# A nanobody against an HTH LytTR-type domain

The surface this nanobody covers is built mostly from beta strands, where aromatic and aliphatic side chains lie among glutamates. It belongs to an HTH LytTR-type domain-containing protein from Bacillales, and the sequence shown may be one domain of that protein. All structures and binding outcomes here are computed predictions, and none has been measured.

Target sequence: MIKIVDKKLIIKKKRNIHFIPLGEVLYFEKFNHKTYVHVENKNEISLNMSLKELEIILPSNFKRTHRSFLINKELLEGLIFLNEKSYEAIFPNNKTALVVKDCLSMVMPEGVINHD

Starting binder: EVQLVESGGGLVQPGGSLRLSCAASGRTGIFALMAWYRQAPGKGRELVAGINYLGVTKYADSVKGRFTISRDNAKNTLYLQMNSLRPEDTAVYYCVAESGPGGLLFYRPPEEFDYWGQGTLVTVSS

Modelled complex:
Amino acid sequence: MIKIVDKKLIIKKKRNIHFIPLGEVLYFEKFNHKTYVHVENKNEISLNMSLKELEIILPSNFKRTHRSFLINKELLEGLIFLNEKSYEAIFPNNKTALVVKDCLSMVMPEGVINHD
Amino acid sequence: EVQLVESGGGLVQPGGSLRLSCAASGRTGIFALMAWYRQAPGKGRELVAGINYLGVTKYADSVKGRFTISRDNAKNTLYLQMNSLRPEDTAVYYCVAESGPGGLLFYRPPEEFDYWGQGTLVTVSS
């Protein structure tokens, strides 16, 4: 069972219950038919919910930037050019995700003009 | 149990080409990250190139434009096409793999990878 309660992601797995502050969630990753939540300073946790389903329940600061990634744009530390199709999204502790070129506007701050 | 077996090394003249292969066995799913490391005599191990499960690649600056990493997920096999070889490319080349998605980049210390192959020697000499 997976829920959002009081700004926490709650994951029930067998006999364990994880309480994860949303402000510590870096991104969700689809890998090898499972979804993993990446949390600052913790090991990732697998969960039984698709990225599509997570998009429905998560706050709007979580953006679907790739078929395999749903990222917290508020914790994004940088975007590094990778190739013609994508950027590497840099998060704390050397964690990375992907942002496809067509999704760049979803993670850029509004009103950012290239003056620098 | 997981095993990584490299092949394709050998003696080649400067300017020549080699293609390395790494066959992985003992795992039912794909690896999150596979990479080639190399170690020249008397030197530490260094990243040559890496490729993750999404096809994202990274290369050491010294090999960009000359080497191409690729993988075949159906065969669980990693490849390194090495062109325009130079004497300084002489090293033992190791295949490495990381099983889970961990969120880790290609920048971690070599000792932190889950699996290492035995290595294949590449010698570039006249």

Residues are numbered sequentially along each chain, not by an antibody scheme. At the start, the binder's Ile30 and Ala32 (CDR1), Tyr53 (CDR2) and Pro101 (CDR3) gather around target Phe31. Elsewhere in CDR2, Leu54 and Val56 meet target Leu98, and Lys58 pairs with target Glu88. Each step alters the current lead, the best design so far, and replacements carry forward only where stated.

Step 1. If Ile30Phe is made, binding to the target is likely to be comparable. The binder's isoleucine rests against target Phe31, whereas the larger phenylalanine only grazes it. Binder Pro101 gains contact with target Glu44, but there is no net advantage.

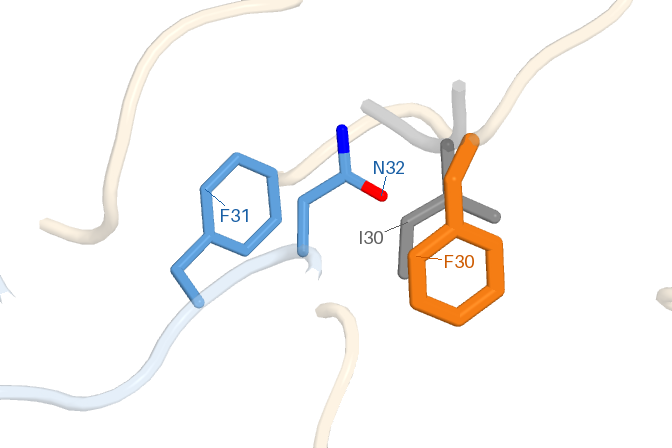
Ile30Phe beside target Phe31 and Asn32, with the old side chain gray, the new one orange and target residues blue. The close-ups each come from a single predicted structure, whose polar contacts are dashed; the text goes by what most predictions agree on, which may be fewer bonds.

Step 2. With Tyr53Phe installed, the nanobody is predicted to be an inferior binder. The tyrosine lies against target Glu29 and Phe31 and hydrogen bonds to Glu29 and the backbone of Lys30. The variant cannot be placed reliably on the target. Since phenylalanine lacks only the hydroxyl, those hydrogen bonds probably matter.

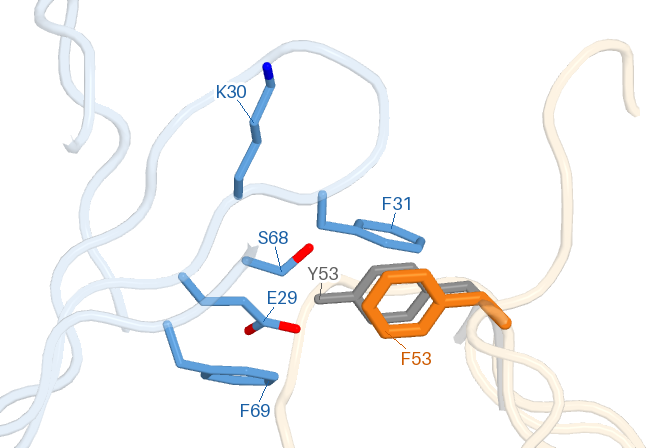
Tyr53Phe with target Glu29, Lys30 and Phe31.

Step 3. Introducing Gly103Asn leaves predicted affinity about the same. This CDR3 glycine brushes target Lys95 and Thr96, and asparagine brushes only Thr96, which binder Leu104 now also contacts. The loop appears to tolerate a small polar side chain without profiting from it.

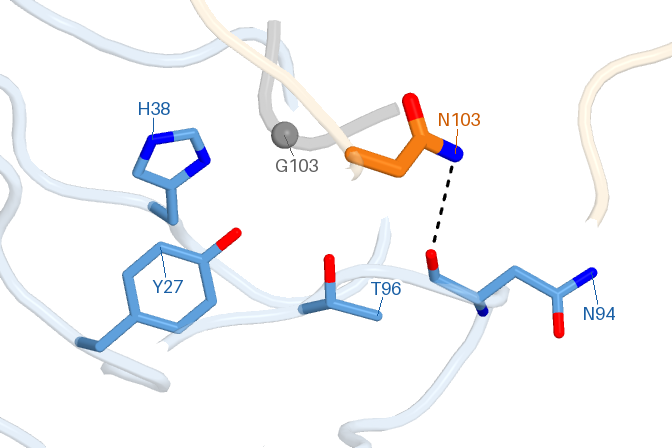
Gly103Asn near target Tyr27, His38, Asn94 and Thr96.

Step 4. The binder with Lys58Glu is expected to bind less avidly than the current lead. Lysine forms a salt bridge with target Glu88, and the variant has no dependable pose. Reversing the charge would set two carboxylates face to face, a plausible cause of the loss.

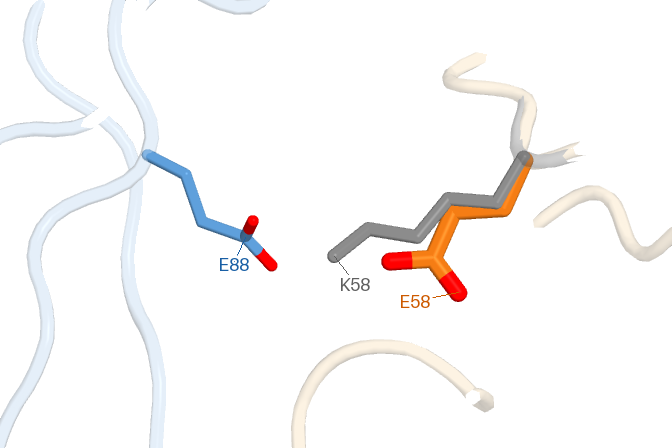
Lys58Glu beside target Glu88, with the variant laid onto the earlier design's pose.

Step 5. If Gly102His is made, predicted binding is better. Glycine scarcely reaches target His38 and Glu44, while histidine lies against Glu44 and hydrogen bonds to it, probably supplying a donor that suits the acid. Binder Pro101 also gains contact with target Glu29, and binder Leu54 loses target Ser68. This variant becomes the current lead.

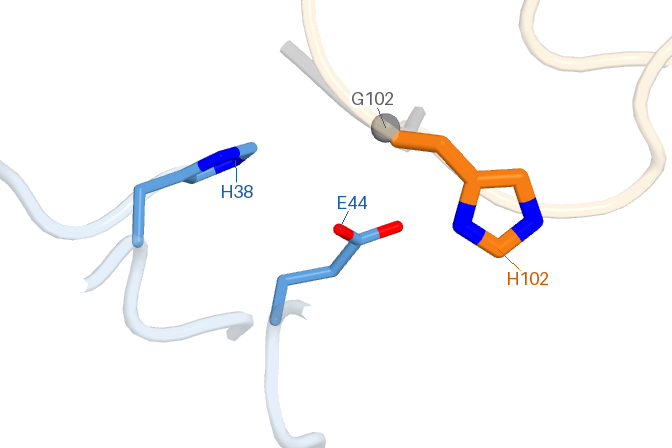
Gly102His with target His38 and Glu44.

Step 6. With Lys58His and Pro101Trp installed, the nanobody is predicted to be a far inferior binder. In the lead, the lysine pairs with target Glu88 and the proline nestles against target Glu29, Phe31 and Tyr36. The variant's placement is uncertain. A lost charge pair, an oversized ring or both could be responsible.

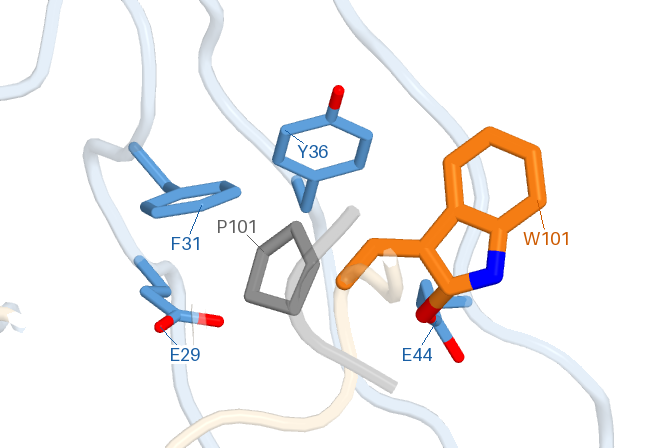
Pro101Trp among target Glu29, Phe31, Tyr36 and Glu44.

Step 7. Introducing Arg27Ile and Gly100Arg raises predicted affinity. Binder position 27 goes from skimming target Phe31 and Asn32 to having no steady contact. At position 100, a glycine that hardly meets Phe31 becomes an arginine that leans on target Tyr36 and forms a salt bridge with Glu44. Binder Gly103 also gains a backbone hydrogen bond to target Thr96. The new arginine offers the readier explanation, but neither replacement is tested alone. Both carry forward.

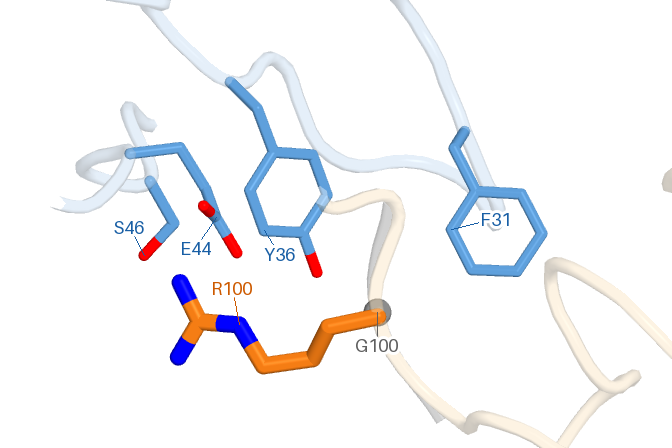
Gly100Arg with target Phe31, Tyr36, Glu44 and Ser46.

Step 8. The binder with Pro101Arg is expected to bind far less avidly than the current lead. Proline's compact ring fits against target Glu29, Phe31 and Tyr36, whereas arginine yields no trustworthy pose. Despite the nearby acids, a positive charge seems unable to substitute for proline's shape or rigidity.

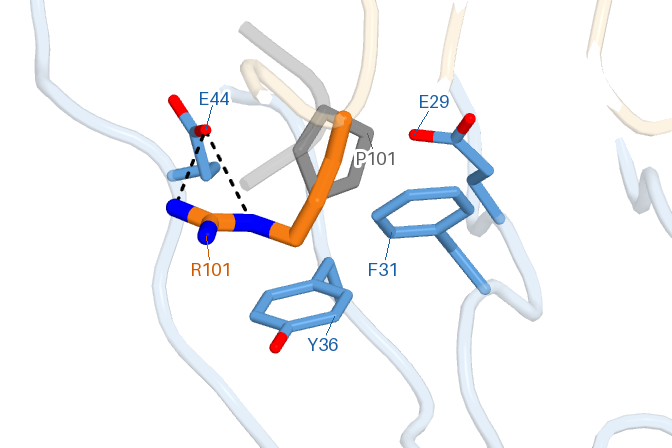
Pro101Arg among target Glu29, Phe31, Tyr36 and Glu44.

Step 9. If Ser99Thr is made, binding is likely to be comparable. Both residues make only glancing contact with target Phe31, so the added methyl group apparently has little to engage.

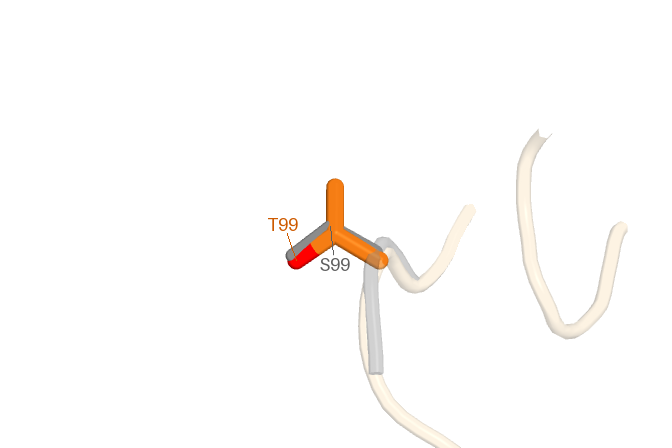
Ser99Thr, with no target residue close enough to be drawn.

Step 10. With Ala32Pro and Ser99Asn installed, the modelled binder is far inferior. The alanine sits against target Phe31 and the serine just reaches it, but the variant's contacts cannot be assigned with confidence. Proline may distort CDR1, although its effect is not separated from that of asparagine.

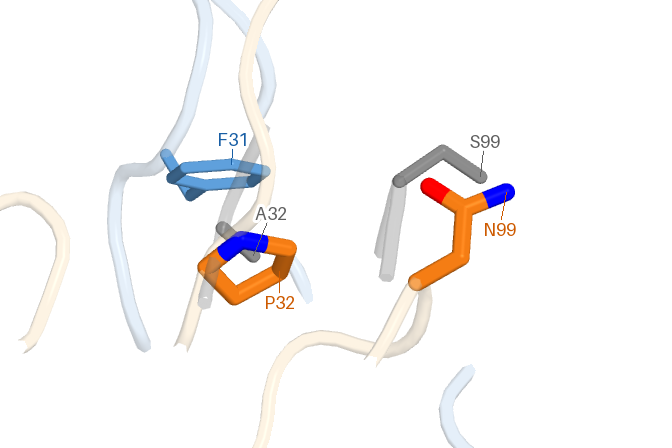
Ala32Pro and Ser99Asn near target Phe31.

Step 11. Introducing Ser99Leu and Pro101Ala lowers predicted affinity. Leucine, like serine, only grazes target Phe31, while alanine keeps none of proline's contacts with target Glu29, Phe31 and Tyr36. Binder Ile30 gains a backbone hydrogen bond to target Asn32, and binder Leu54 meets target Leu98, without making up the difference. The missing proline is the likelier cause, though leucine may contribute.

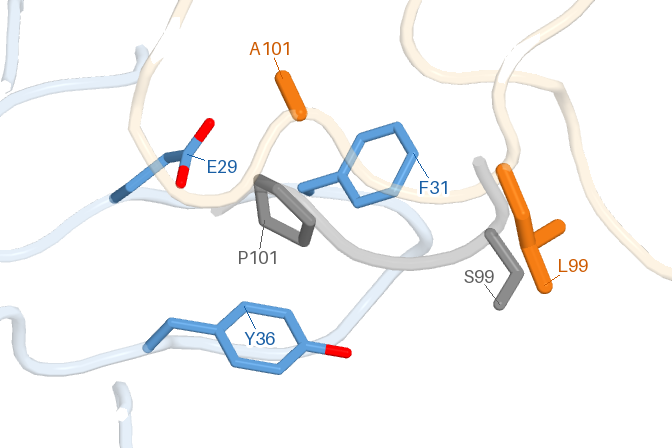
Pro101Ala and Ser99Leu with target Glu29, Phe31 and Tyr36.

Step 12. The binder with His102Gly is expected to bind about as avidly as the current lead. The hydrogen bond to target Glu44 disappears, and glycine merely skims target Tyr27, Glu29 and His38. The backbone bond from binder Gly103 to target Thr96 gives way to one from binder Leu104 to target Asn94, and binder Ile30 and Leu54 gain the same contacts as in step 11. These adjustments, or the presence now of binder Arg100, may explain why histidine matters less than in step 5. The lead keeps His102.

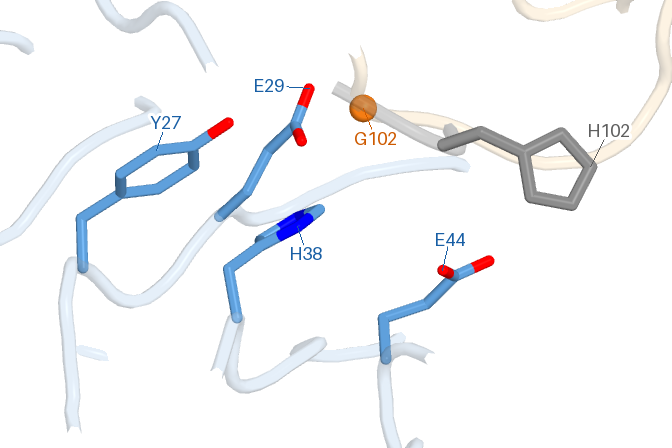
His102Gly with target Tyr27, Glu29, His38 and Glu44.

Step 13. If Val56Ala is made, predicted binding is poorer. In the current lead the valine presses against target Leu82, which alanine hardly reaches. Removing two methyl groups probably loosens a useful hydrophobic contact.

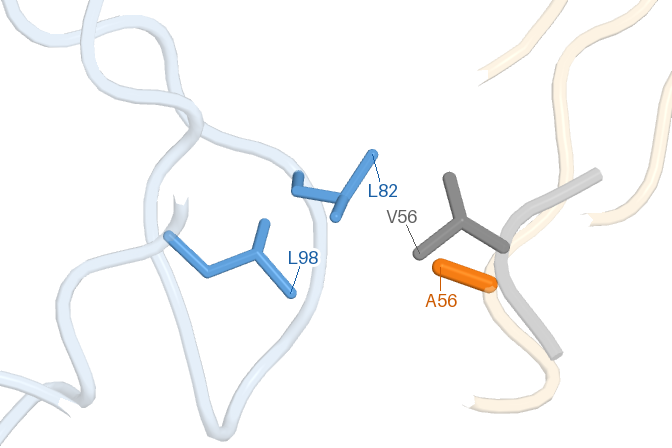
Val56Ala beside target Leu82 and Leu98.

Step 14. With Tyr53Asn installed, the nanobody is predicted to be a far inferior binder. No reliable pose emerges. Asparagine can form hydrogen bonds, but it is probably too short to reproduce tyrosine's bonds to target Glu29 and Lys30, and it has no ring to lay against Phe31. Taken with step 2, this suggests that both ring and hydroxyl count.

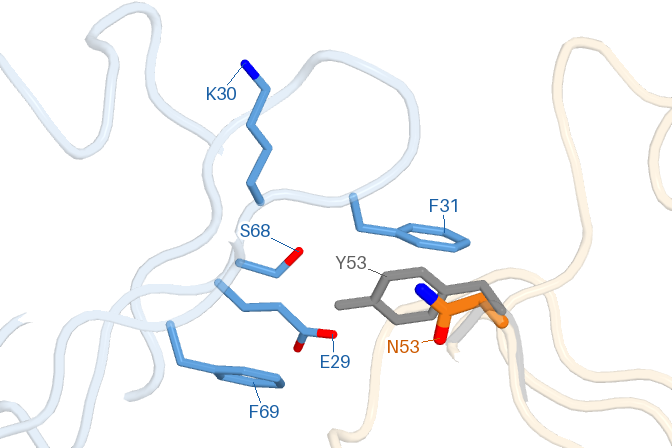
Tyr53Asn with target Glu29, Lys30 and Phe31.

Step 15. Introducing Leu105Gln greatly raises predicted affinity. Leucine only brushes target Glu88 and Thr96. Glutamine rests against target Asn94 and hydrogen bonds to that residue's backbone, while its own backbone bonds to Thr96. Binder Arg100 and Leu104 gain packing with target Glu44 and Glu88, respectively. Binder Gly103 switches its backbone bond from target Thr96 to Glu29, and binder Leu54 loses target His66. An amide seems better suited than a hydrocarbon to the exposed backbone here, and may help seat the whole loop. This variant becomes the current lead.

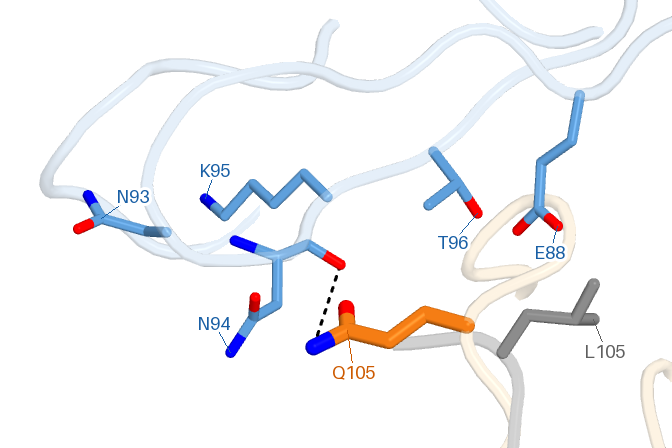
Leu105Gln with target Glu88, Asn94 and Thr96.

Step 16. The binder with Pro101Tyr is expected to bind far less avidly than the current lead. Proline's fit against target Glu29, Phe31 and Tyr36 gives way to an uncertain pose. Aromatic neighbours do not guarantee room for another aromatic ring, and the loop may also need proline's constraint.

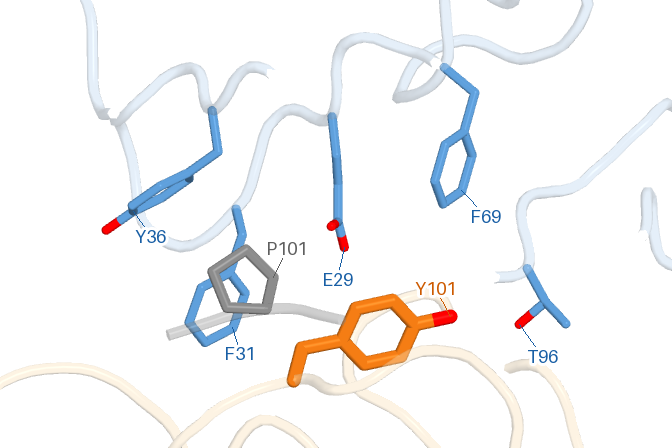
Pro101Tyr among target Glu29, Phe31 and Tyr36.

Step 17. If Pro101Lys and His102Tyr are made, predicted binding is far poorer. The pair removes both that closely fitted proline and the histidine bonded to target Glu44, and the variant cannot be positioned reliably. Steps 8 and 16 suggest that losing proline could suffice, but the tyrosine's share is unknown.

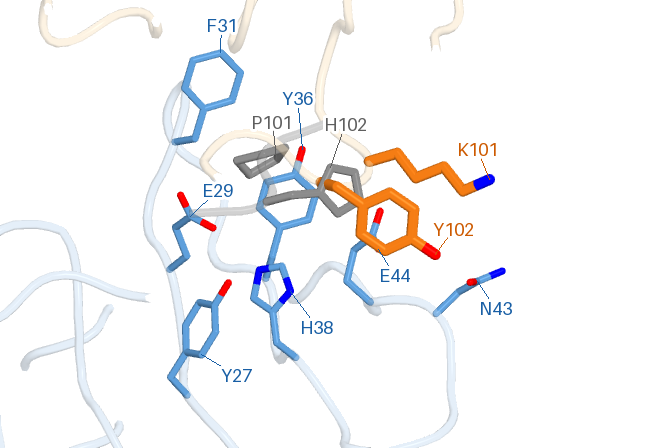
Pro101Lys and His102Tyr near target Glu29, Phe31, Tyr36 and Glu44, with the variant laid onto the earlier design's pose.

Step 18. With Gly103Lys installed, the modelled binder is far inferior. Glycine's backbone hydrogen bonds to target Glu29, whereas lysine finds no steady partner. Binder Lys58 loses its salt bridge to target Glu88, and binder Arg100 loses its hold on target Tyr36 and the Glu44 backbone, although binder Ile30 and Leu54 gain contacts with target Asn32 and Leu98. Asparagine is tolerated here in an earlier lead, so lysine's length or charge, or the loop's altered seating, may account for the difference.

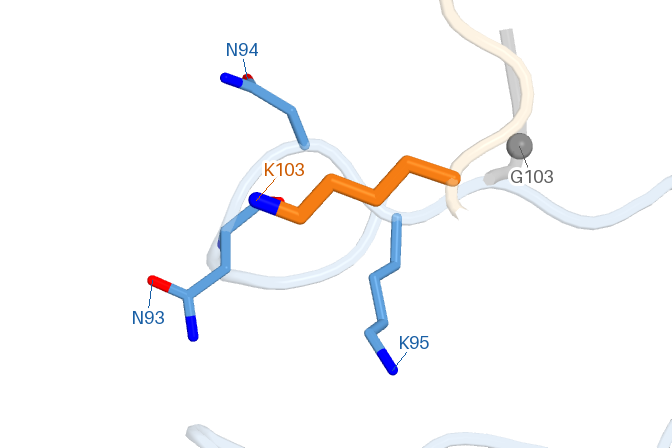
Gly103Lys near target Asn93, Asn94 and Lys95, with the old binder laid onto the new pose.

The best design overall is the lead from step 15, carrying Arg27Ile, Gly100Arg, Gly102His and Leu105Gln. It is predicted to bind far better than the starting nanobody, and its interface is modelled with confidence.

Final binder: EVQLVESGGGLVQPGGSLRLSCAASGITGIFALMAWYRQAPGKGRELVAGINYLGVTKYADSVKGRFTISRDNAKNTLYLQMNSLRPEDTAVYYCVAESRPHGLQFYRPPEEFDYWGQGTLVTVSS

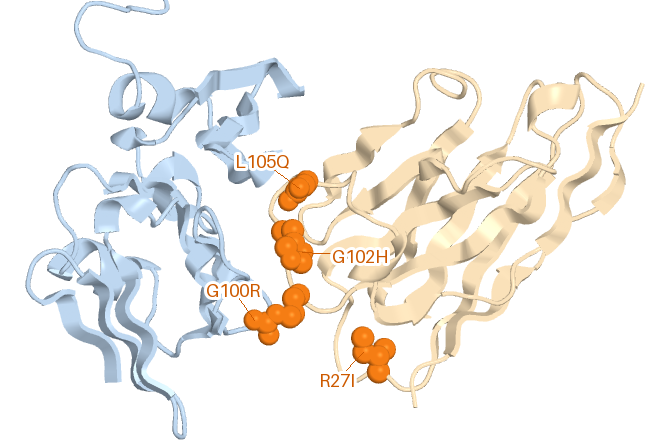
The whole final complex, with the target pale blue, the binder pale orange and side chains that differ from the start as orange spheres.

Against this target, the predictions favor a close fit around Phe31 and Glu29, supplied chiefly by a hydroxyl-bearing ring at binder position 53 and a compact proline at 101, with Ile30 and Ala32 alongside. In CDR2, they also favor a hydrophobic side chain at 56 large enough to reach target Leu82 and a positive charge at 58 facing target Glu88. In CDR3, they favor an amide at 105 for the backbone of target Asn94 and a partner for target Glu44, whether arginine at 100 (tested only together with Ile27) or histidine at 102, which appears dispensable once the arginine is present. They argue against trimming binder Tyr53 or Val56, reversing the charge at 58, replacing Pro101, placing lysine at 103, or combining proline at 32 with asparagine at 99.